Researcher: The target is Rotatin from Astrocoeniina: MDDGINANGKRGKILSPAANCSFAVQPFIKKLGHEVEEIRVRALKNILFKLDHKLVCAVDLVHEKQLLINLLKWFNFSNPPLKSEVLRLLQILSKVGSFI

The starting minibinder is: EEEEEEEEEEEEEESLFPPPIDLIEALLNSGDYEKFEEEIDKRIEELEKKDTENAKLELAFYKLFYYLKKGDGEQIKEEIRVIVSLLLN

Structure prediction before any mutation:
């Protein structure tokens, strides 16, 4: 059961299908880099909601280089919306003891 | 007391910086690691000559991308802390 057969394109799905923390936020990580500000804002709020309610793990998020890249691009604008929320997310990431 | 806030850094949120993140992201995705490091090193050298808060923030961003490419988790966390500290002020 723990090897060989993988209906989701990989072999290890059974190990932690719903507990693969980054899966729940992957679509929103990409949207953090979207051209439309409203889409970026909603993505940020969704990621923070999932973190705040322990639906995803911060450890998995620091492994996502695109997340950090998109958060940094957030400050490309002279007056980024939700600056305190982005900083809060960065603070959470900075406290993680391991980058997987 | 005329320098409590430089023109660019007096609004740490409004005029944060316009870093060439698109260029850095493109270099990061290209797989050309040596060119990526050369560009980052050049930007770091230039920014280290400036002592403004905005320059320090931009410097930390370039260092963060550098360490993201190298996978140096300890340095990534350090630069995130620097960025957060600068943006909270």
């Amino acid at each position: 059961m723990d090897d060989g057969i993988n209906a989701n394109g990989k072999r290890g799905k059974i190990l932690s299908p719903a507990a693969n923390c980054s899966f729940a936020v992957q679509p929103f990580i990409k949207k953090l880099g979207h051209e439309v500000e409203e889409i970026r804002v909603r993505a940020l709020k969704n990621i923070l909601f999932k973190l705040d309610h322990k639906l995803v793990c911060a450890v998995d998020l620091v492994h996502e280089k695109q997340l950090l890249i998109n958060l940094l691009k957030w400050f490309n604008f002279s007056n980024p919306p939700l600056k305190s929320e982005v900083l809060r997310l960065l603070q959470i990431l900075s406290k993680v003891g391991s980058f997987i | 007391e005329e320098e409590e806030e430089e023109e660019e850094e007096e609004e740490e949120e409004e005029s944060l910086f316009p870093p060439p993140i698109d260029l850095i992201e493109a270099l990061l995705n290209s797989g050309d690691y040596e060119k990526f490091e050369e560009e980052i090193d050049k930007r770091i050298e230039e920014l280290e000559k400036k002592d403004t808060e905005n320059a320090k923030l931009e410097l930390a961003f370039y260092k963060l991308f550098y360490y993201l490419k190298k996978g140096d988790g300890e340095q990534i966390k350090e630069e995130i802390r620097v960025i957060v500290s600068l943006l909270l002020n």

Modeller: Every structure and outcome here is computed, and none is measured.

Researcher: The first trial makes I21Q in the binder's helix 1 and I80V in helix 4. The starting design, our reference, has no reliable pose, so neither isoleucine has known contacts. Does the variant retain less predicted affinity?

Modeller: Yes, it retains less, and it also lacks a reliable pose. Both mutations reduce hydrophobic surface, but there are no contacts to show whether that matters.

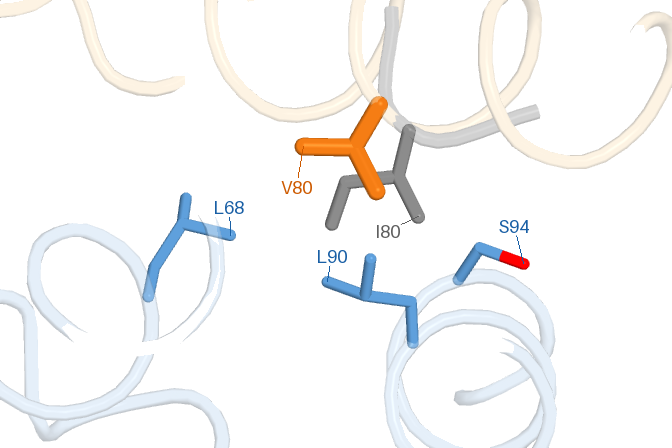
I80V, with the old side chain gray, the new one orange, and target Leu68, Leu90 and Ser94 blue. Only one of the repeated predictions is pictured each time, with dashes for its possible hydrogen bonds; the text counts only contacts that most of the models share.

Researcher: I'm curious whether L16E, in a loop, and E25K, in helix 1, leave the target bound more firmly in the prediction. Neither old residue has an established partner.

Modeller: No, less firmly. The binder's placement stays uncertain, so the effect of these charge changes is unexplained.

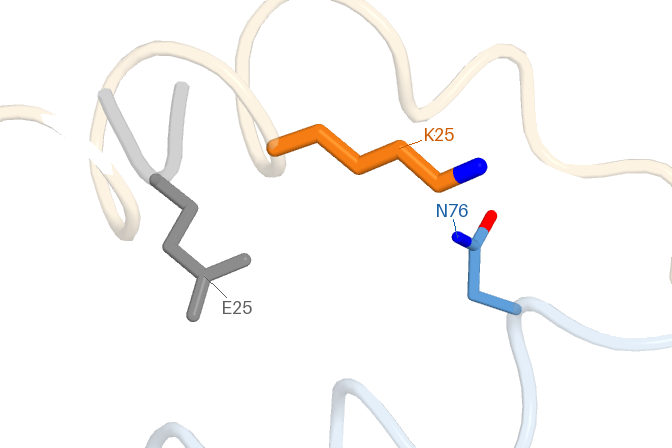
E25K near target Asn76, with the old binder laid onto the new pose.

Researcher: Still without known contacts, is a variant with E25D and, in helix 3, F61W expected to keep, gain or lose binding?

Modeller: It is likely to lose binding. The shorter acid and larger ring yield no trustworthy pose to interpret.

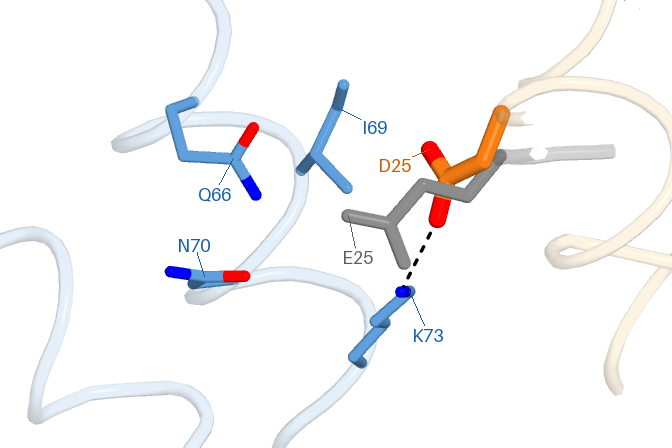
E25D with target Gln66, Ile69, Asn70 and Lys73.

Researcher: L16M, I21L and E25W revisit the loop and helix 1, where contacts remain undefined. Does this variant retain less predicted affinity than the reference?

Modeller: Yes, it retains less. How it docks is again unclear, and the starting design remains the reference.

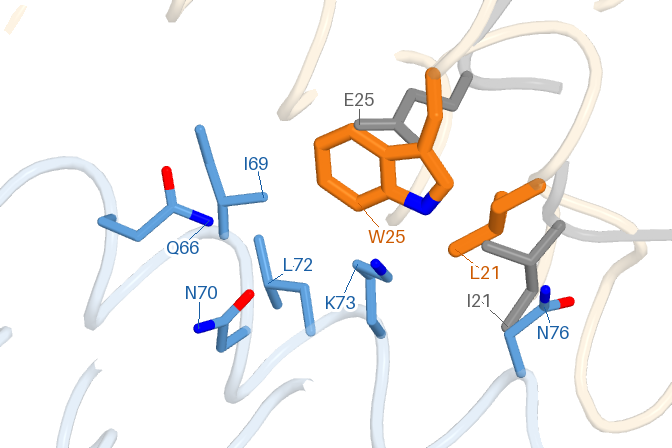
E25W and I21L with target Ile69, Leu72, Lys73 and Asn76.

Researcher: Next come E9A in a loop, F61Y and I80L, again with no earlier contacts to go on. Is the target modelled as more firmly bound?

Modeller: Yes, far more firmly, and this becomes the reference. There is now a credible pose: binder Tyr61 rests against target Leu72, and binder Leu80 against target Leu93 and Ser94. Binder Ala9 makes no consistent contact. Leucine branches farther from the backbone than isoleucine and may fit better, while tyrosine adds a polar tip to the ring, but no single mutation can take the credit.

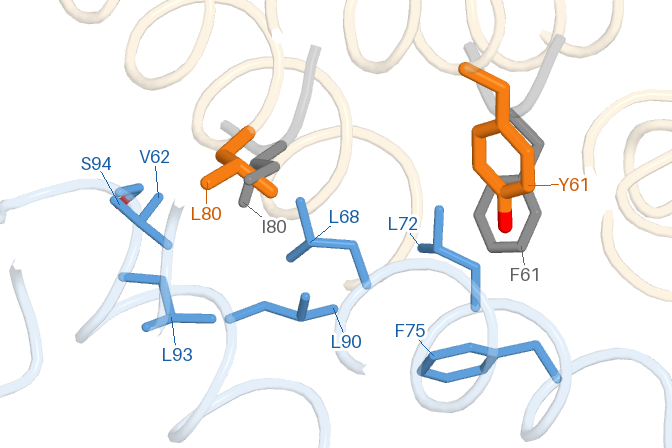
I80L and F61Y with target Leu72, Leu90, Leu93 and Ser94.

Researcher: E74M, I76V and V84E all lie in helix 4. Binder Glu74 has no regular partner, Ile76 grazes target Val62 and His63, and binder Val84 sits against target Leu90 and Gln91. Should we expect binding to be kept, gained or lost?

Modeller: A large loss is likely, and the pose becomes unreliable. Putting a charge against target Leu90 is a plausible cause, though the other mutations may contribute.

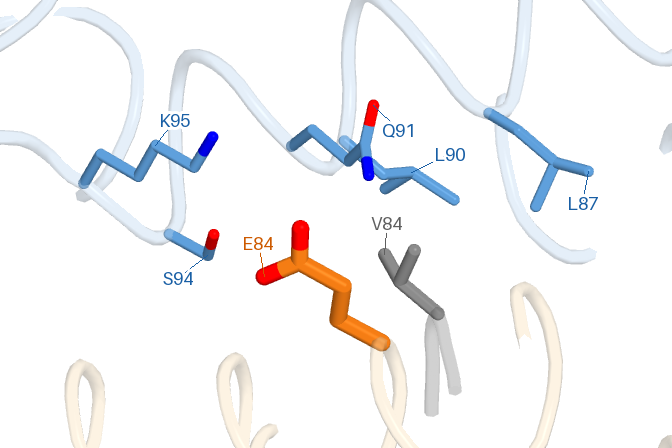
V84E near target Leu90 and Gln91, with the variant laid onto the earlier pose.

Researcher: Now take Y61W, L64G and G73A. In helix 3, binder Tyr61 and Leu64 meet target Leu72 and Leu68 respectively; in helix 4, binder Gly73 brushes target Phe99. Does the variant retain less predicted affinity?

Modeller: Yes, far less, with no dependable pose. Glycine removes a hydrophobic side chain and can loosen a helix, and tryptophan may be too bulky, but their effects cannot be separated.

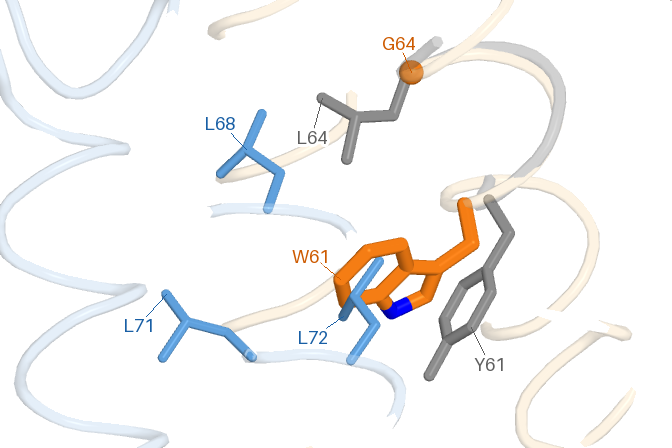
Y61W and L64G near target Leu68, Leu71 and Leu72, with the variant laid onto the earlier pose.

Researcher: The next trial makes Y61F, K77R and R81F. Binder Tyr61 contacts target Leu72. In helix 4, binder Lys77 lies along target Ser94 and Val96, hydrogen bonding to the latter's backbone, and binder Arg81 just reaches target Ser94. Is predicted binding firmer?

Modeller: No, much weaker, and the binder can no longer be placed with confidence. Arginine's broader tip may not reproduce lysine's hydrogen bond, and losing the tyrosine hydroxyl could also matter.

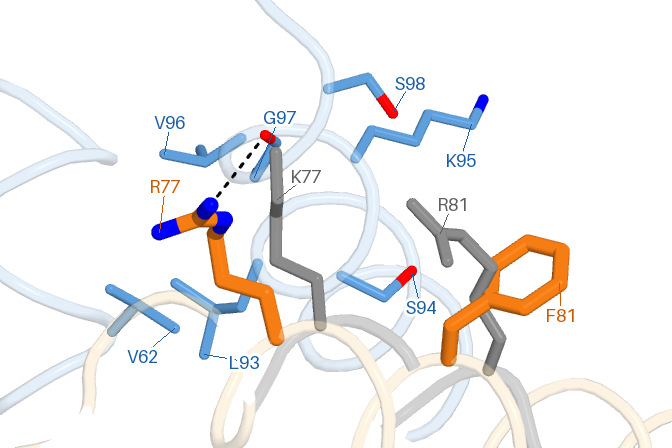
K77R and R81F with target Ser94, Lys95 and Val96.

Researcher: K69E changes a binder lysine in helix 3 that sits close to target Lys65. Is the variant expected to keep, gain or lose binding?

Modeller: It is likely to gain binding, and it becomes the reference. Binder Glu69 forms a salt bridge with target Lys65, so attraction probably replaces repulsion. Elsewhere, binder Ile21 gains a backbone hydrogen bond to target Asn76, while binder Glu25 loses its hydrogen bond to target Gln66.

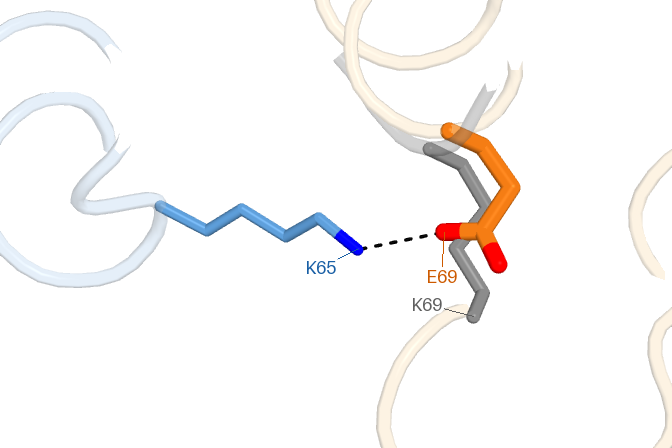
K69E beside target Lys65.

Researcher: Consider Y61L, G73S and E74L. Binder Tyr61 still meets target Leu72, while binder Gly73 and Glu74 skim target Ser98 and Phe99 respectively. Does this variant retain less computed affinity?

Modeller: Yes, it retains less. Binder Leu61 keeps the contact with target Leu72, binder Ser73 grazes target His63, and binder Leu74 has no lasting partner. Binder Pro18 loses its contact with target Phe75, and both it and binder Ile21 lose backbone hydrogen bonds to target Asn76. That suggests the binder shifts at the expense of this edge.

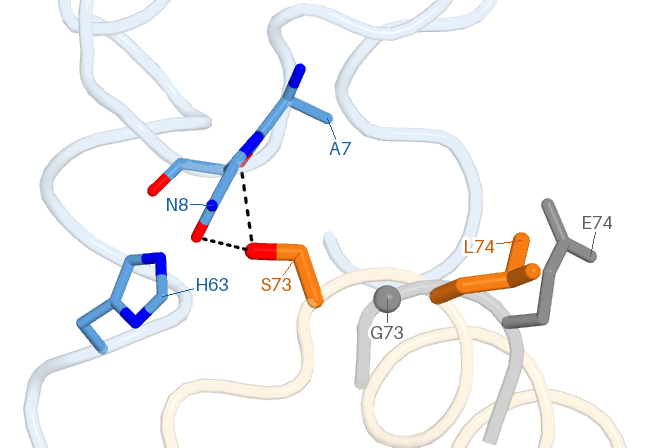
G73S and E74L near target Ala7, Asn8 and His63, with the old binder laid onto the new pose.

Researcher: L68I alters binder Leu68 in helix 3, which leans on the target's Lys65 and Leu68. I'm curious whether it leaves the target more firmly bound in the model.

Modeller: No, less firmly. The isoleucine touches the same residues, and binder Glu25 regains its hydrogen bond to target Gln66, so the contacts do not explain the loss. Branching next to the backbone may suit this helical site less well.

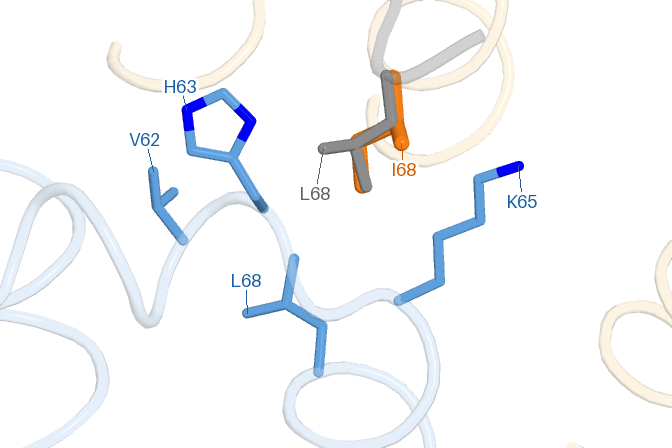
L68I with target Val62, His63, Lys65 and Leu68.

Researcher: L68M, L80Y and L88F replace binder leucines. The first contacts target Lys65 and Leu68, the second target Leu93 and Ser94, and the third, in helix 4, target Leu87. Is binding expected to hold, rise or fall?

Modeller: It is likely to fall sharply, leaving no convincing pose. The aromatic rings may crowd spaces that accommodate leucine, although none of these mutations is tested alone.

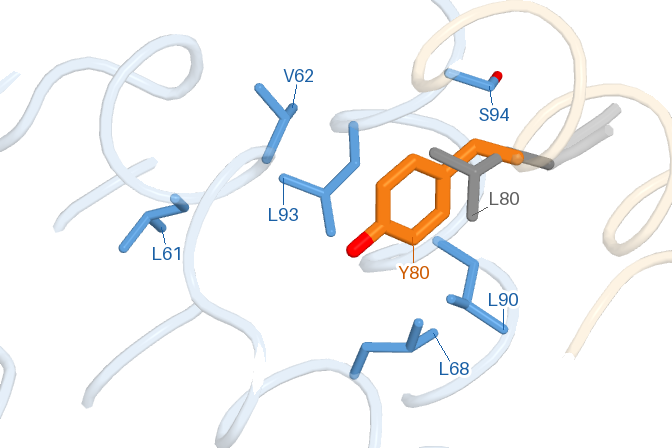
L80Y with target Leu68, Leu90, Leu93 and Ser94.

Researcher: Next are E25L, E69Y and I76P. Binder Glu25 lies against target Ile69 and forms a salt bridge with target Lys73, binder Glu69 pairs with target Lys65, and binder Ile76 brushes target Val62. Is less predicted affinity retained?

Modeller: Yes, far less. Binder Leu25 still meets target Ile69, but binder Tyr69 has no stable contact, and both salt bridges are gone. Binder Pro76, Leu68 and Gly73 engage target Phe99, and binder Leu80 reaches target Leu68. Meanwhile, binder Phe65 and Leu68 lose target Leu68, and binder Ile21 loses target Ile69. Lost charge pairing and a proline distorting helix 4 could both contribute.

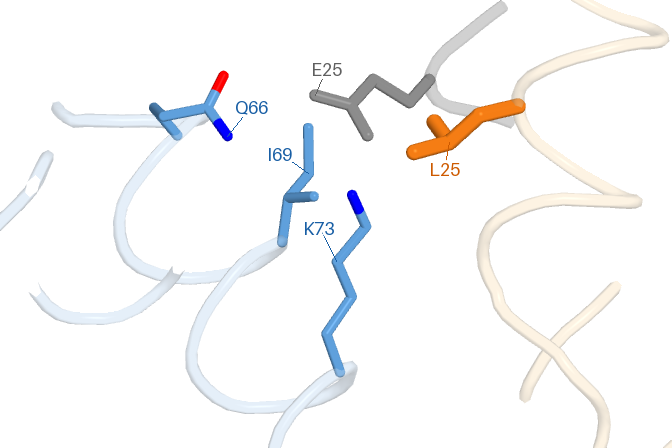
E25L with target Gln66, Ile69 and Lys73.

Researcher: What about F65I, R81T and L87F? Binder Phe65, in helix 3, spans target Leu68, Ile69 and Leu72. In helix 4, binder Arg81 grazes target Ser94, and binder Leu87 meets target Phe75 and Leu87. Is the target predicted to be held more firmly?

Modeller: No, less firmly. Binder Thr81 and Phe87 keep their predecessors' contacts, but binder Ile65 only skims target Ile69 and Leu72. Among other shifts, binder Leu64 moves from target Leu68 to Leu72, and binder Ile21 loses target Ile69. Isoleucine probably covers this hydrophobic patch less fully than the ring.

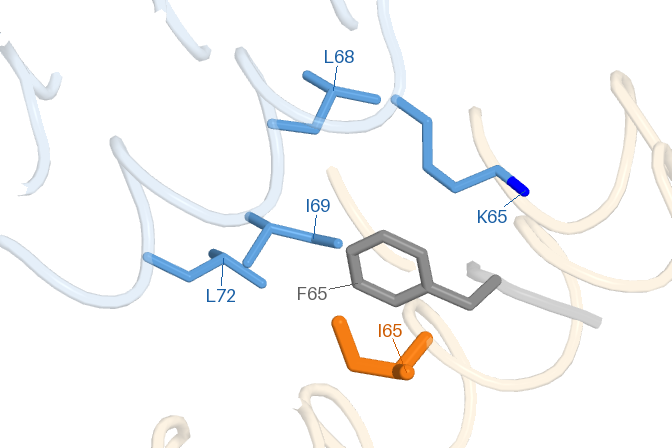
F65I with target Lys65, Leu68, Ile69 and Leu72.

Researcher: Y61W, F65W and L80F enlarge binder residues that together touch target Leu68, Ile69, Leu72, Leu93 and Ser94. Is the variant expected to keep, gain or lose binding?

Modeller: It is likely to lose a great deal, and its placement becomes uncertain. The combined bulk may stop the helices from sitting close to the target.

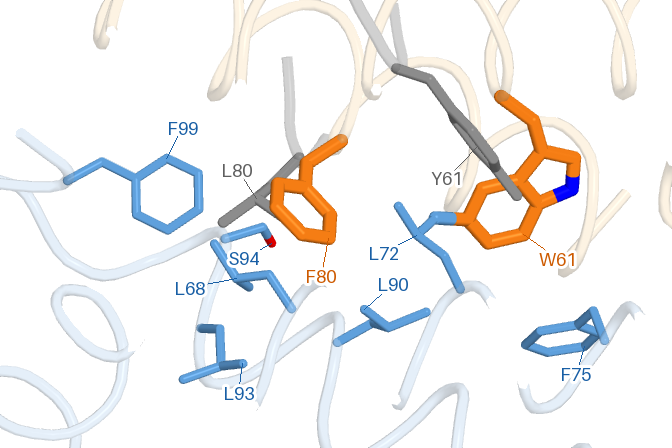
L80F and Y61W with target Leu68, Leu72, Leu93 and Ser94.

Researcher: Another trial combines L68I, E69K and R81K. Binder Leu68 contacts target Lys65 and Leu68, binder Glu69 pairs with that lysine, and binder Arg81 brushes target Ser94. Does it retain less modelled affinity?

Modeller: Yes, far less. Binder Lys81 keeps the light contact, but binder Lys69 has no steady partner. Binder Ile68 holds only target Lys65, binder Leu64 and Phe65 also lose target Leu68, and binder Ile21 loses target Ile69. Breaking the salt bridge probably compounds the cost seen with L68I alone.

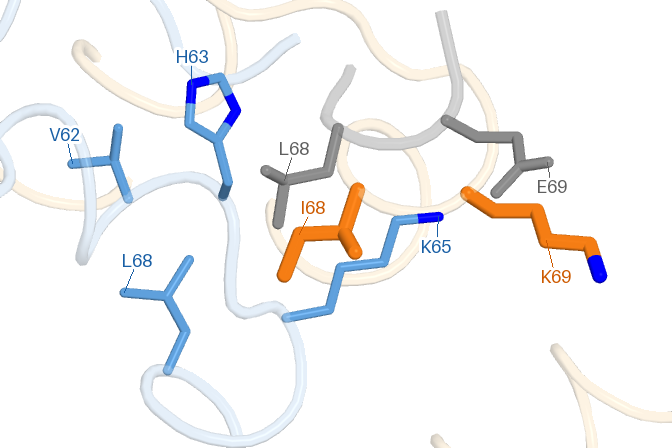
L68I and E69K with target His63, Lys65 and Leu68.

Researcher: Then come D22E and L87Y. Binder Asp22, in helix 1, just reaches target Lys73, and binder Leu87 rests on target Phe75 and Leu87. Do these leave the target more firmly bound in the prediction?

Modeller: Yes, more firmly, and this becomes the reference. Binder Tyr87 keeps both partners, binder Glu22 has no persistent contact, and binder Ile21 loses its backbone hydrogen bond to target Asn76. The contacts do not clearly explain the gain. Tyrosine may pair well with the ring of target Phe75, or glutamate may stabilize helix 1.

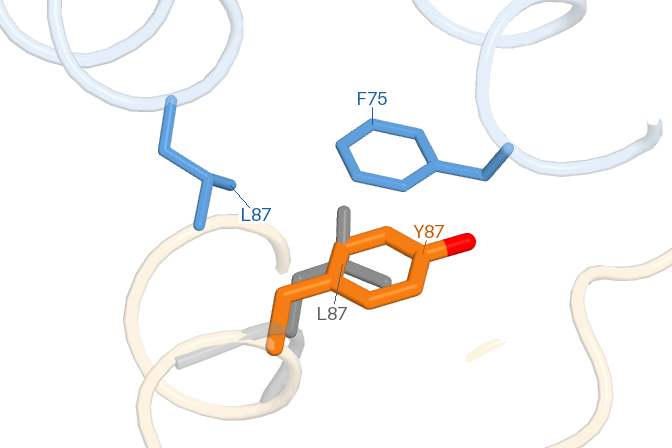
L87Y with target Phe75 and Leu87.

Researcher: K77Q and L80H change binder Lys77, which contacts target Ser94 and hydrogen bonds to target Val96, and binder Leu80, which meets target Leu93 and Ser94. Is binding expected to be kept, gained or lost?

Modeller: A heavy loss is likely, with no reliable pose. Glutamine may fall short of the target backbone, and histidine puts a polar ring in a largely hydrophobic site. Either could be responsible.

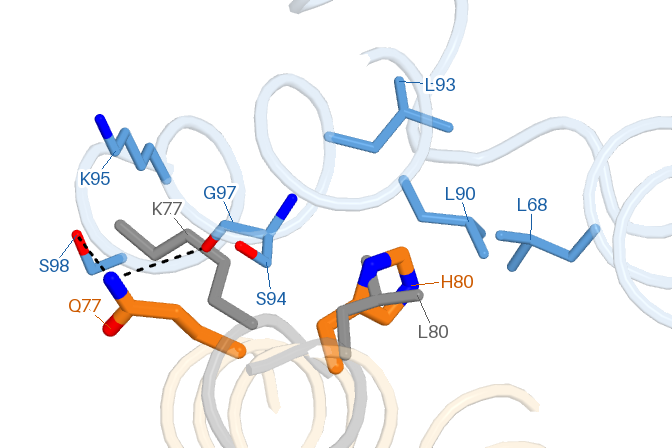
L80H and K77Q with target Leu90, Leu93, Ser94 and Gly97.

Researcher: Which design is best overall?

Modeller: The one carrying E9A, D22E, F61Y, K69E, I80L and L87Y. It has a confidently modelled interface and is predicted to bind far better than the start. Its sequence is: EEEEEEEEAEEEEESLFPPPIELIEALLNSGDYEKFEEEIDKRIEELEKKDTENAKLELAYYKLFYYLEKGDGEQIKEELRVIVSLYLN

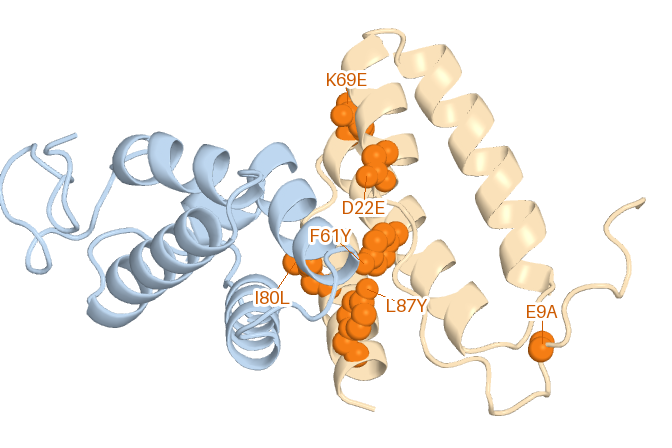
The final complex, with the target pale blue, the binder pale orange and side chains that differ from the start as orange spheres.

Researcher: What does this target want from a binder?

Modeller: The predictions favor a closely fitted hydrophobic center. Binder Ile21, Tyr61, Leu64, Phe65 and Leu68 cover target Leu68, Ile69 and Leu72. On helix 4, binder Leu80, Val84, Tyr87 and Leu88 cover target Phe75, Leu87, Leu90 and Leu93.

Around that center, they favor acids facing the target's lysines: binder Glu69 for target Lys65, the one gain isolated by a single mutation, and binder Glu25 for target Lys73. The favored design also keeps binder Lys77 hydrogen bonded to the backbone of target Val96, and the backbone of binder Pro18 and Pro19 bonded to target Asn76.

On the binder, the predictions disfavor lysine at 69 and isoleucine at 68. Less certainly, because the mutations come in groups, they disfavor rings at 80, tryptophan at 61, replacing Phe65 or Lys77, a charge at 84, and new glycines or prolines in the contacting helices.